Scientist: Which surface of the target does this antibody Fv cover?

Colleague: The target is small ubiquitin-related modifier 1. The Fv covers an acidic helix and loop, a turn flanked by charged residues, and partly hydrophobic strands alongside. Every structure and binding effect we discuss is a computer prediction, not a measurement.

Scientist: Here is the target sequence: MSANQEEDKKPGDGGAHINLKVKGQDGNEVFFRIKRSTQLKKLMNAYCDRQSVDMNSIAFLFDGRRLRAEQTPDELDMEDGDEIDAMLHQTGGSGGGATA

And the starting design: VH: EVQLQESGPSLVKPSQTLSLTCSVTGDSSGRGRSSWIRKFPGNKLEYMGYIGRRGNTYYHPSLKSRISITRDTSKNQHYLQLSSVTTEDTATYYCANRSLEYWGEGTLVTVSA VL: DIVLTQSPATLSVTPGDSVSLSCRASQSVIFLLHWYQQKSHESPRLLIKYAKVLMSGIPSRFSGSGSGTDFTLSINSVETEDFGMYFCQQGQEEPSTFGGGTKLEIK

This is the structural model for those sequences.
Amino acid sequence: MSANQEEDKKPGDGGAHINLKVKGQDGNEVFFRIKRSTQLKKLMNAYCDRQSVDMNSIAFLFDGRRLRAEQTPDELDMEDGDEIDAMLHQTGGSGGGATA
Amino acid sequence: EVQLQESGPSLVKPSQTLSLTCSVTGDSSGRGRSSWIRKFPGNKLEYMGYIGRRGNTYYHPSLKSRISITRDTSKNQHYLQLSSVTTEDTATYYCANRSLEYWGEGTLVTVSA
Amino acid sequence: DIVLTQSPATLSVTPGDSVSLSCRASQSVIFLLHWYQQKSHESPRLLIKYAKVLMSGIPSRFSGSGSGTDFTLSINSVETEDFGMYFCQQGQEEPSTFGGGTKLEIK
Repeated sequence: MSANQEEDKKPGDGGAHINLKVKGQDGNEVFFRIKRSTQLKKLMNAYCDRQSVDMNSIAFLFDGRRLRAEQTPDELDMEDGDEIDAMLHQTGGSGGGATA
Repeated sequence: EVQLQESGPSLVKPSQTLSLTCSVTGDSSGRGRSSWIRKFPGNKLEYMGYIGRRGNTYYHPSLKSRISITRDTSKNQHYLQLSSVTTEDTATYYCANRSLEYWGEGTLVTVSA
Repeated sequence: DIVLTQSPATLSVTPGDSVSLSCRASQSVIFLLHWYQQKSHESPRLLIKYAKVLMSGIPSRFSGSGSGTDFTLSINSVETEDFGMYFCQQGQEEPSTFGGGTKLEIK
């Protein structure tokens, strides 16, 4: 799967990396390793690049809510092994699309 | 498998503080992320608030002056306090995880003189 | 707050009937709309998340559809175990809110 991991401390370390799973509608899973302080934009861009889709066409979902690109795992209380759903949604109207 | 259980007094007098405990078993949830929801007579559900892993809280604006959600991660317990209750706070109180996939059994709290 | 309006308030059916329950939002929730079942003396049970994603262990006779402001929960061939209350809930905006519920009861 993804081979871009960095060595770091996990539990009890606010600057630690965590592993997040992004699950597509087809059941495809992509794993990402990201610092708790890094904006999720990095993960979203990497996922969309891998799937060859426009970022505006994908909604990323966690805990029943839509994620925004500027949010961080820390802000969302994400934990190692947490799962993000990636779902296609219609974009094309003004002001109705996904946010980055 | 995750199980949640509410506990506390079933009868509270007006102007007092309603205090409930949510105990989590069956899984190490030690994450400290939980929600409180209440169901009024007449089937109206209200999301009351949550506490996150880092102790950050969200409270429903209508309850913000009266509500406190705290936790003890070593006991895997979460606590709801609602001060200055009135009969309008009579409801069944539930704790749940943040995604509202796992719910406790609920506990009826009656506020009566 | 986003108001969710469920209709009808009560739906009386015979087992085997197919039914649709409506949830309408006062403003767009995109697809952050979730469906719960609550039977007598039980806690709510999440059936469908994100408008159409069926939760593990939920019978395939349940399905969800809709986006934006109009959402439907469909039950194809109601079983006796399906009677109870159904609630929708939105996760788009704080505070998260619930609809007033639809009671599905035996005719």

Numbering runs sequentially along each chain. HC and LC mark the binder's heavy and light chains, and unmarked residues are the target's. How does the binder sit initially?

Colleague: HC Arg33, HC Arg53 and HC Arg54 form salt bridges with Asp63, Asp74, Glu79 and Asp82. The light chain covers Leu61, Met87 and the Gly64 turn, and LC Glu94 pairs with Arg65.

Scientist: Each step builds on the best design so far. What does HC p.Arg53Ile do in CDR-H2?

Colleague: It ranks about the same and is not kept. Isoleucine loses the Glu79 salt bridge but retains the backbone hydrogen bond to Asp77 and the packing against Asp77 and Glu79, so that charge seems dispensable.

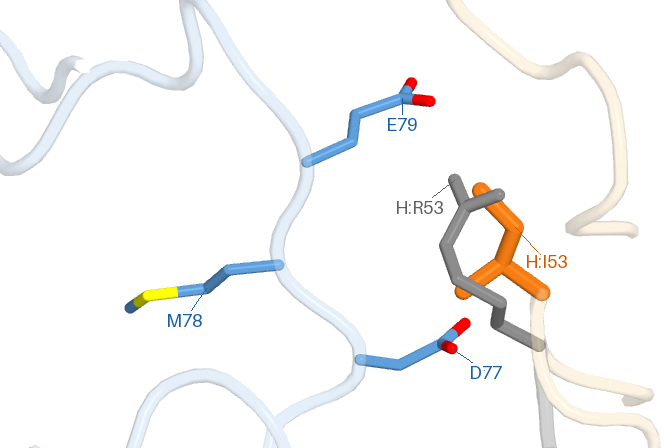
HC p.Arg53Ile beside Asp77 and Glu79, with the old side chain gray, the new one orange and target residues blue. In every panel, a dashed line is a polar contact in that particular model; the discussion ignores those that don't recur across predictions.

Scientist: What about HC p.Arg31Lys, HC p.Gly52Tyr, LC p.Ile30Ala and LC p.Gly91Val together?

Colleague: The set is predicted to be harmless, with no gain, and is dropped. HC Lys31 trades contact with Glu79 for an Asp82 salt bridge, HC Tyr52 reaches Leu76, and LC Val91 rests against Arg65. LC Ala30 gives up Arg66. Gains and losses may cancel.

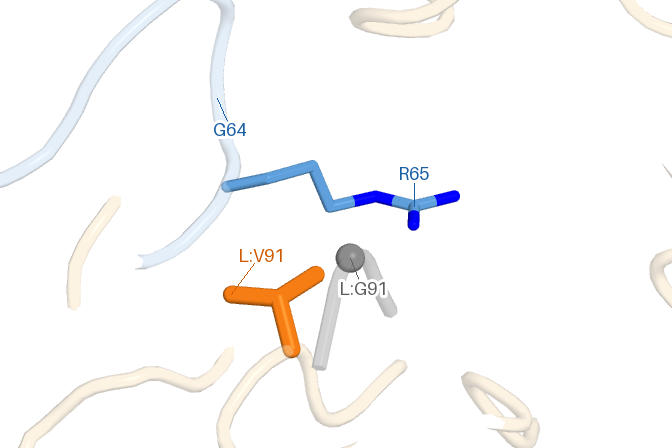
LC p.Gly91Val with Gly64 and Arg65.

Scientist: And LC p.Leu32Val, in CDR-L1?

Colleague: That ranks far better and becomes the best design so far. Leucine lay against Leu61, Arg65 and Arg66, whereas valine touches just Leu61. The shorter side chain may relieve crowding by the turn, though the contacts alone do not explain so large a gain.

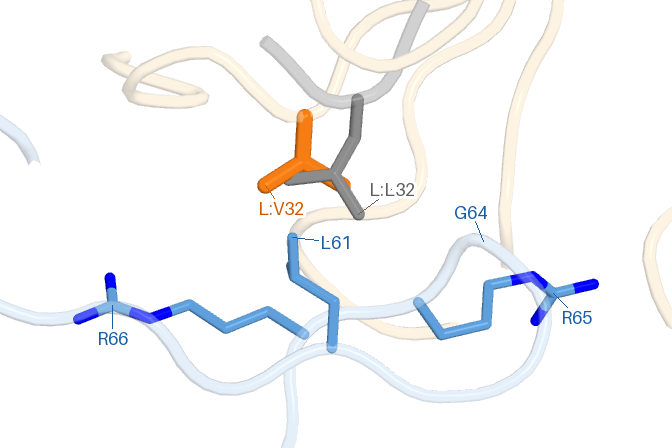
LC p.Leu32Val among Leu61, Gly64, Arg65 and Arg66.

Scientist: How does LC p.Tyr50Thr fare in CDR-L2?

Colleague: It is level by the score, so tyrosine stays. The ring covered Leu61, Gly64 and Met87 and hydrogen-bonded to the Gly64 backbone; threonine only grazes Leu61 and Met87. New contacts from LC Phe31 to Leu88 and LC Gln92 to Arg66 might compensate.

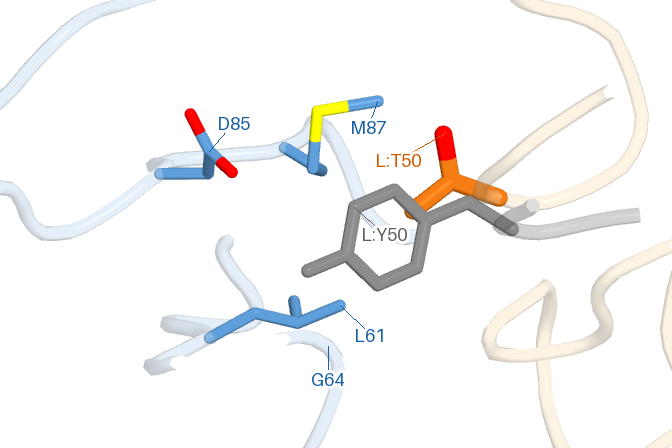
LC p.Tyr50Thr facing Leu61, Gly64 and Met87.

Scientist: What happens with LC p.Ser96Val, in CDR-L3?

Colleague: The design is more likely to bind, by the model, and valine is carried forward. Serine hardly reached Arg65, while valine packs against it, plausibly suiting the hydrocarbon part of the arginine. The HC Arg98 backbone also gains a hydrogen bond to Arg65.

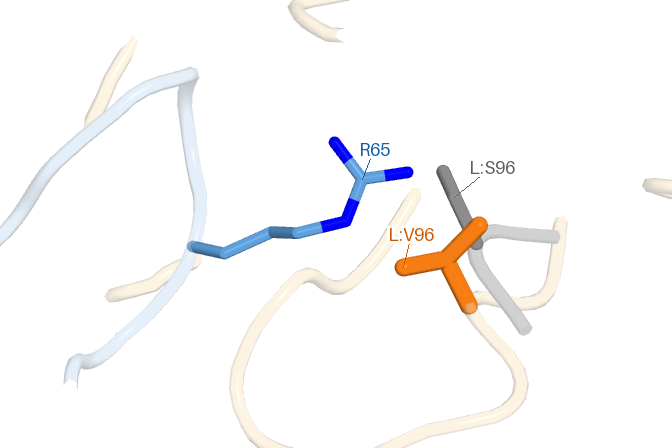
LC p.Ser96Val next to Arg65.

Scientist: Then HC p.Arg98Met, in CDR-H3?

Colleague: The ranking hardly moves, and arginine stays. Methionine keeps the packing on Asp63 and the backbone bond to Arg65. It loses the Asp63 salt bridge but also the like charge near Arg65, which may even out.

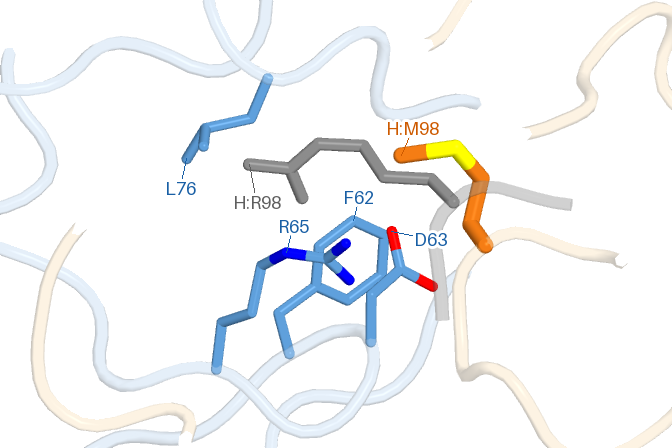
HC p.Arg98Met between Asp63 and Arg65.

Scientist: Does HC p.Gly52Thr matter in CDR-H2?

Colleague: It is about equal by the score and is not adopted. Threonine packs against Asp77 and hydrogen-bonds to it, where glycine scarcely touched. However, HC Arg33 loses its salt bridge to that aspartate, perhaps offsetting the gain.

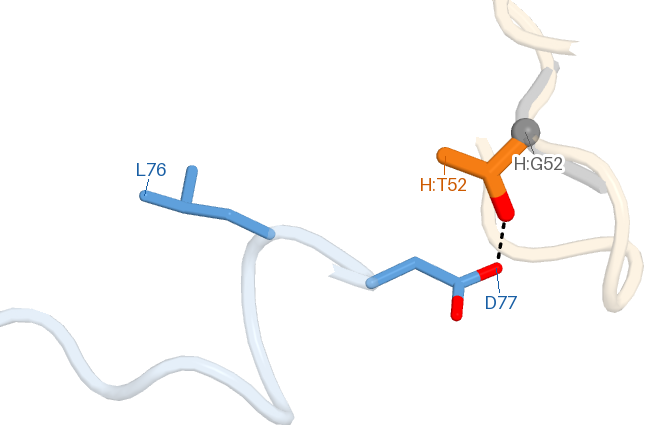
HC p.Gly52Thr near Leu76 and Asp77, with the old binder laid onto the new pose.

Scientist: And HC p.Ser99Ala, in CDR-H3?

Colleague: This change is predicted to be harmless but no help, so serine remains. Both side chains sit against Asp63, suggesting that the hydroxyl adds little.

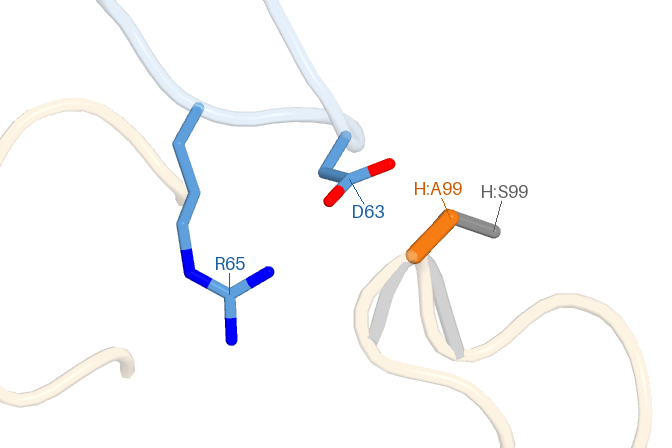
HC p.Ser99Ala near Asp63 and Arg65, with the old binder laid onto the new pose.

Scientist: What does LC p.Tyr50Leu give?

Colleague: It ranks worse and is discarded. Leucine still meets Leu61 and Met87 but loses the packing and hydrogen bond at Gly64. Threonine lost those too without penalty, so they cannot be the whole explanation. Leucine's branched bulk may simply fit less well.

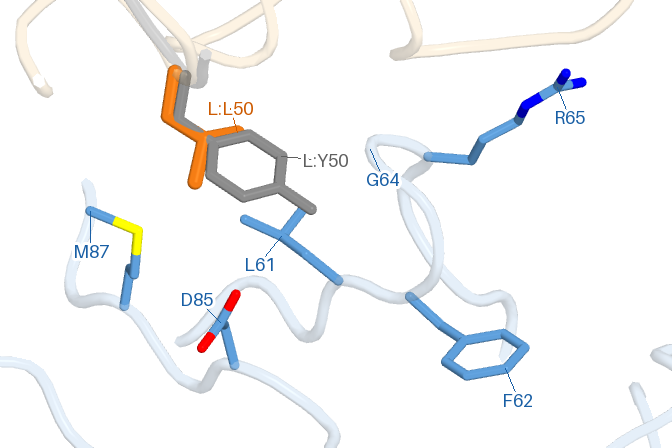
LC p.Tyr50Leu facing Leu61, Gly64 and Met87.

Scientist: How about HC p.Arg98Lys?

Colleague: The design is about as likely to bind, by the model, and arginine is retained. Lysine preserves the Asp63 salt bridge and the packing and backbone bond at Arg65, so arginine's guanidinium group appears unnecessary.

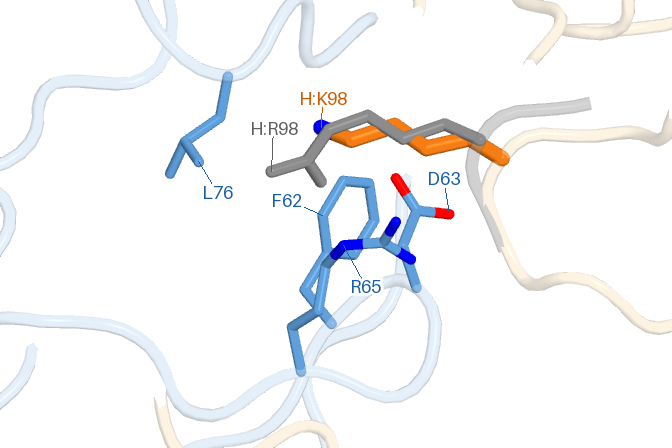
HC p.Arg98Lys between Asp63 and Arg65.

Scientist: Suppose we combine HC p.Gly52Thr, HC p.Asn56Arg, LC p.Ile30Thr and LC p.Phe31Ile?

Colleague: That is superior by the score, and all are carried forward. In CDR-H2, HC Thr52 hydrogen-bonds to Asp77, while HC Arg56 replaces a hydrogen bond to the Glu75 backbone with a salt bridge and hydrogen bond at Asp74. In CDR-L1, LC Thr30 keeps His89 but leaves Arg66, and LC Ile31 keeps Met87 and His89 but leaves Ala59 and Leu61. Extra positive charge plausibly suits the acidic helix, but no single change can be credited, and HC Thr52 alone was neutral.

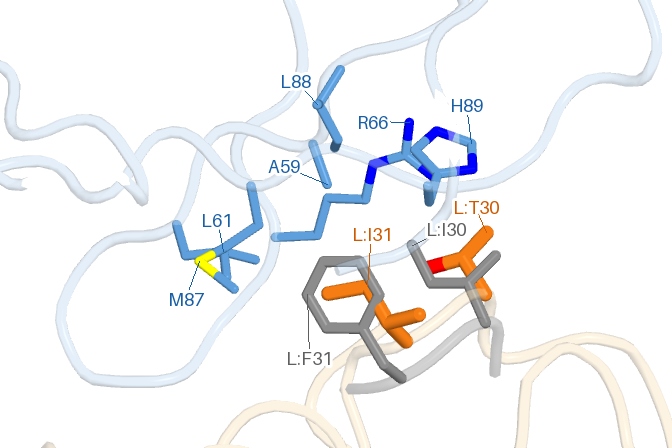
LC p.Phe31Ile and LC p.Ile30Thr near Leu61, Arg66, Met87 and His89.

Scientist: What of HC p.Arg31Tyr, HC p.Arg98Val, LC p.Tyr50Lys and LC p.Gly91Gln as a group?

Colleague: They are predicted to be very harmful, and none is kept. HC Tyr31 and HC Val98 lose the salt bridges to Asp82 and Asp63, respectively. LC Lys50 pairs with Asp85, but LC Lys49 stops doing so. LC Gln91 adds bulk against Gly64 and Arg65. Lost charge pairs or crowding could be responsible.

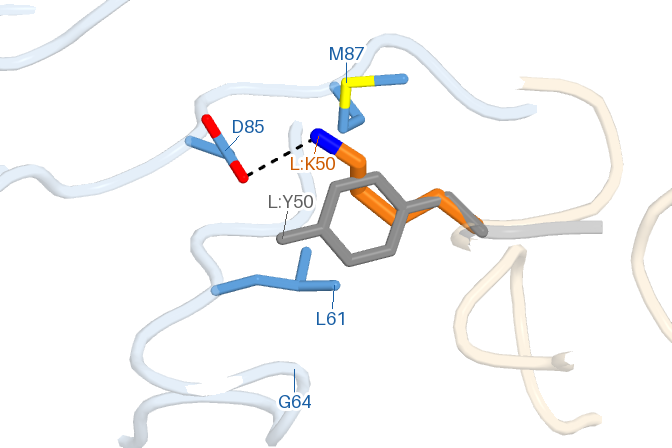
LC p.Tyr50Lys near Leu61, Asp85 and Met87.

Scientist: And LC p.Ile31Asp on its own?

Colleague: The design is much less likely to bind, by the model, so isoleucine stays. It packed against Met87 and His89, whereas aspartate only brushes His89 and Gln90. A short, charged side chain probably makes poor cover for methionine.

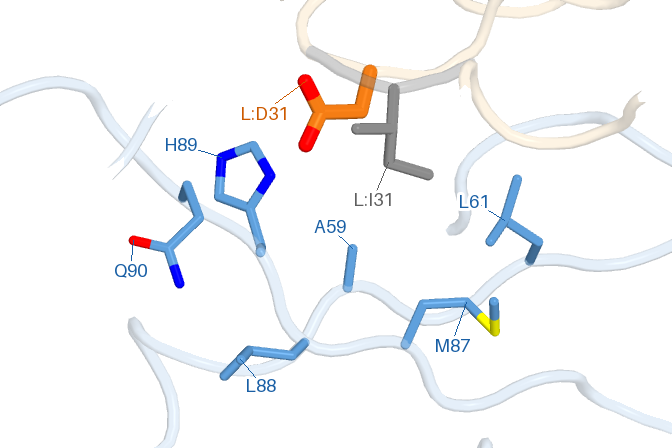
LC p.Ile31Asp near Met87, His89 and Gln90.

Scientist: Where does HC p.Arg98Asp land?

Colleague: It ranks far worse and is rejected. The backbone bond to Arg65 survives, but the Asp63 salt bridge gives way to neighbouring negative charges, and HC Arg33 loses Asp82. Since uncharged methionine was tolerated, repulsion is a likelier cause than the missing bridge.

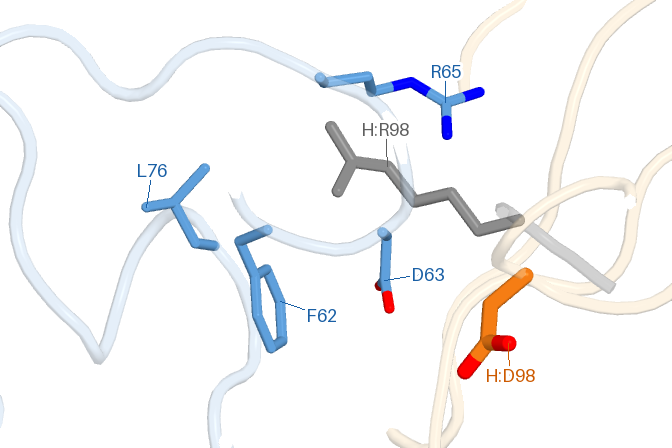
HC p.Arg98Asp between Asp63 and Arg65.

Scientist: What about HC p.Arg31Thr, in CDR-H1?

Colleague: It is predicted to be harmless, without benefit, and arginine stays. The Asp82 salt bridge disappears and threonine finds no lasting partner. HC Arg33 also pairs with Asp82, which may make this bridge redundant.

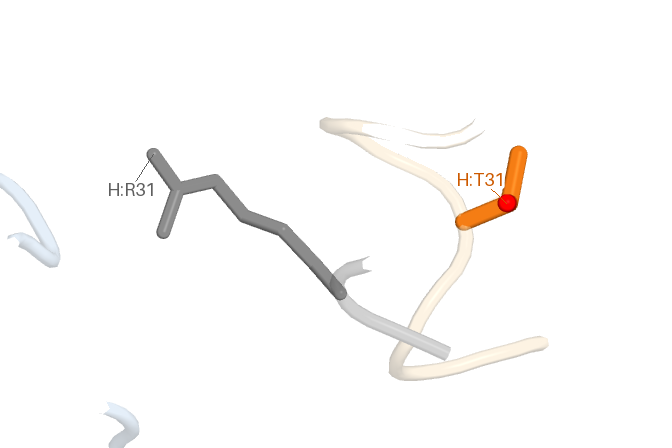
HC p.Arg31Thr, with the old binder laid onto the new pose and no target residue close enough to draw.

Scientist: How do HC p.Arg98Gly, HC p.Leu100Phe, LC p.Tyr50His and LC p.Glu94Arg do together?

Colleague: The combination is far inferior by the score and is set aside. HC Gly98 retains only its backbone bond to Arg65, which HC Phe100 just grazes, as leucine did. LC His50 keeps the packing but loses tyrosine's hydrogen bond to Asp85. LC Arg94 forfeits the Arg65 salt bridge. Reversing that charge is a plausible cause, but it is not isolated.

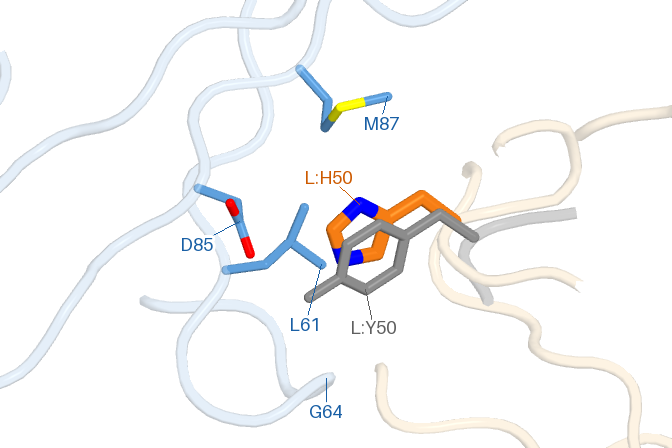
LC p.Tyr50His facing Leu61, Asp85 and Met87.

Scientist: And LC p.Gly91Tyr, in CDR-L3?

Colleague: This one ranks far worse, so glycine stays. Tyrosine keeps the backbone hydrogen bond with Arg66, packs against Gly64 and Arg65, and hydrogen-bonds to Arg65. Yet HC Tyr47 and HC Arg98 lose their hydrogen bonds to Arg65, so the ring seems to displace better partners. Smaller valine was tolerated in an earlier combination.

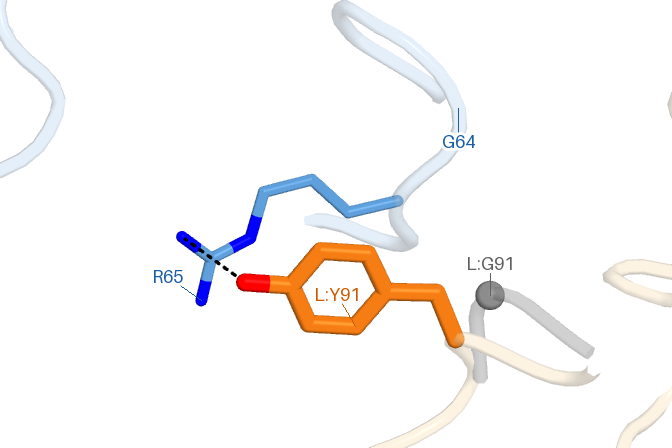
LC p.Gly91Tyr against Gly64 and Arg65.

Scientist: What does LC p.Lys49Arg do in the framework?

Colleague: It ranks about the same, and lysine remains. Arginine loses the Asp85 salt bridge and only skims Gly64, so that bridge appears to contribute little.

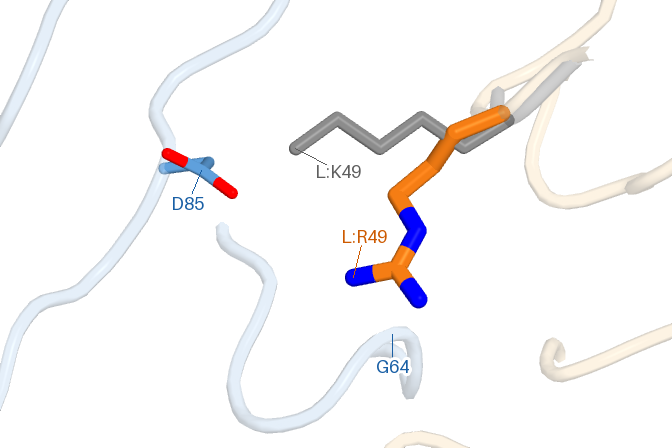
LC p.Lys49Arg near Gly64 and Asp85.

Scientist: Which design comes out best overall?

Colleague: The one carrying HC p.Gly52Thr, HC p.Asn56Arg, LC p.Ile30Thr, LC p.Phe31Ile, LC p.Leu32Val and LC p.Ser96Val. It ranks far better than the start, and its predicted interface is confident.

Its sequence is: VH: EVQLQESGPSLVKPSQTLSLTCSVTGDSSGRGRSSWIRKFPGNKLEYMGYITRRGRTYYHPSLKSRISITRDTSKNQHYLQLSSVTTEDTATYYCANRSLEYWGEGTLVTVSA VL: DIVLTQSPATLSVTPGDSVSLSCRASQSVTIVLHWYQQKSHESPRLLIKYAKVLMSGIPSRFSGSGSGTDFTLSINSVETEDFGMYFCQQGQEEPVTFGGGTKLEIK

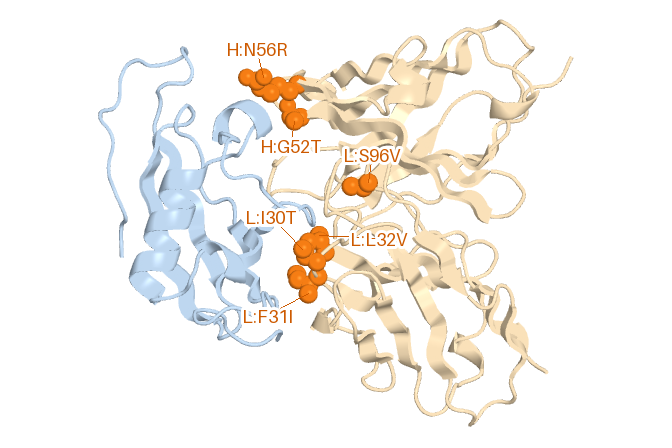
The whole final complex, with the target pale blue, the binder pale orange and side chains that differ from the start as orange spheres.

Scientist: So what does this target want from a binder?

Colleague: The predictions favor compact hydrophobic side chains on the light chain: LC Val32 against Leu61, LC Ile31 against Met87 and His89, and LC Val96 against Arg65. LC Tyr50 also covers the strands, although threonine was tolerated. Arg65 is held by HC Tyr47, LC Glu94 and the HC Arg98 backbone, with a small residue at LC position 91 apparently leaving room.

On the acidic side, they favor basic and hydrogen-bonding partners: HC Arg33 for Asp63 and Asp82, HC Thr52 and HC Arg54 for Asp77, and HC Arg56 for Asp74. The salt bridges from HC Arg31, HC Arg53, HC Arg98 and LC Lys49 each look dispensable alone. The predictions argue against aspartate at HC position 98 or LC position 31, leucine at LC positions 32 and 50, and a bulky ring at LC position 91.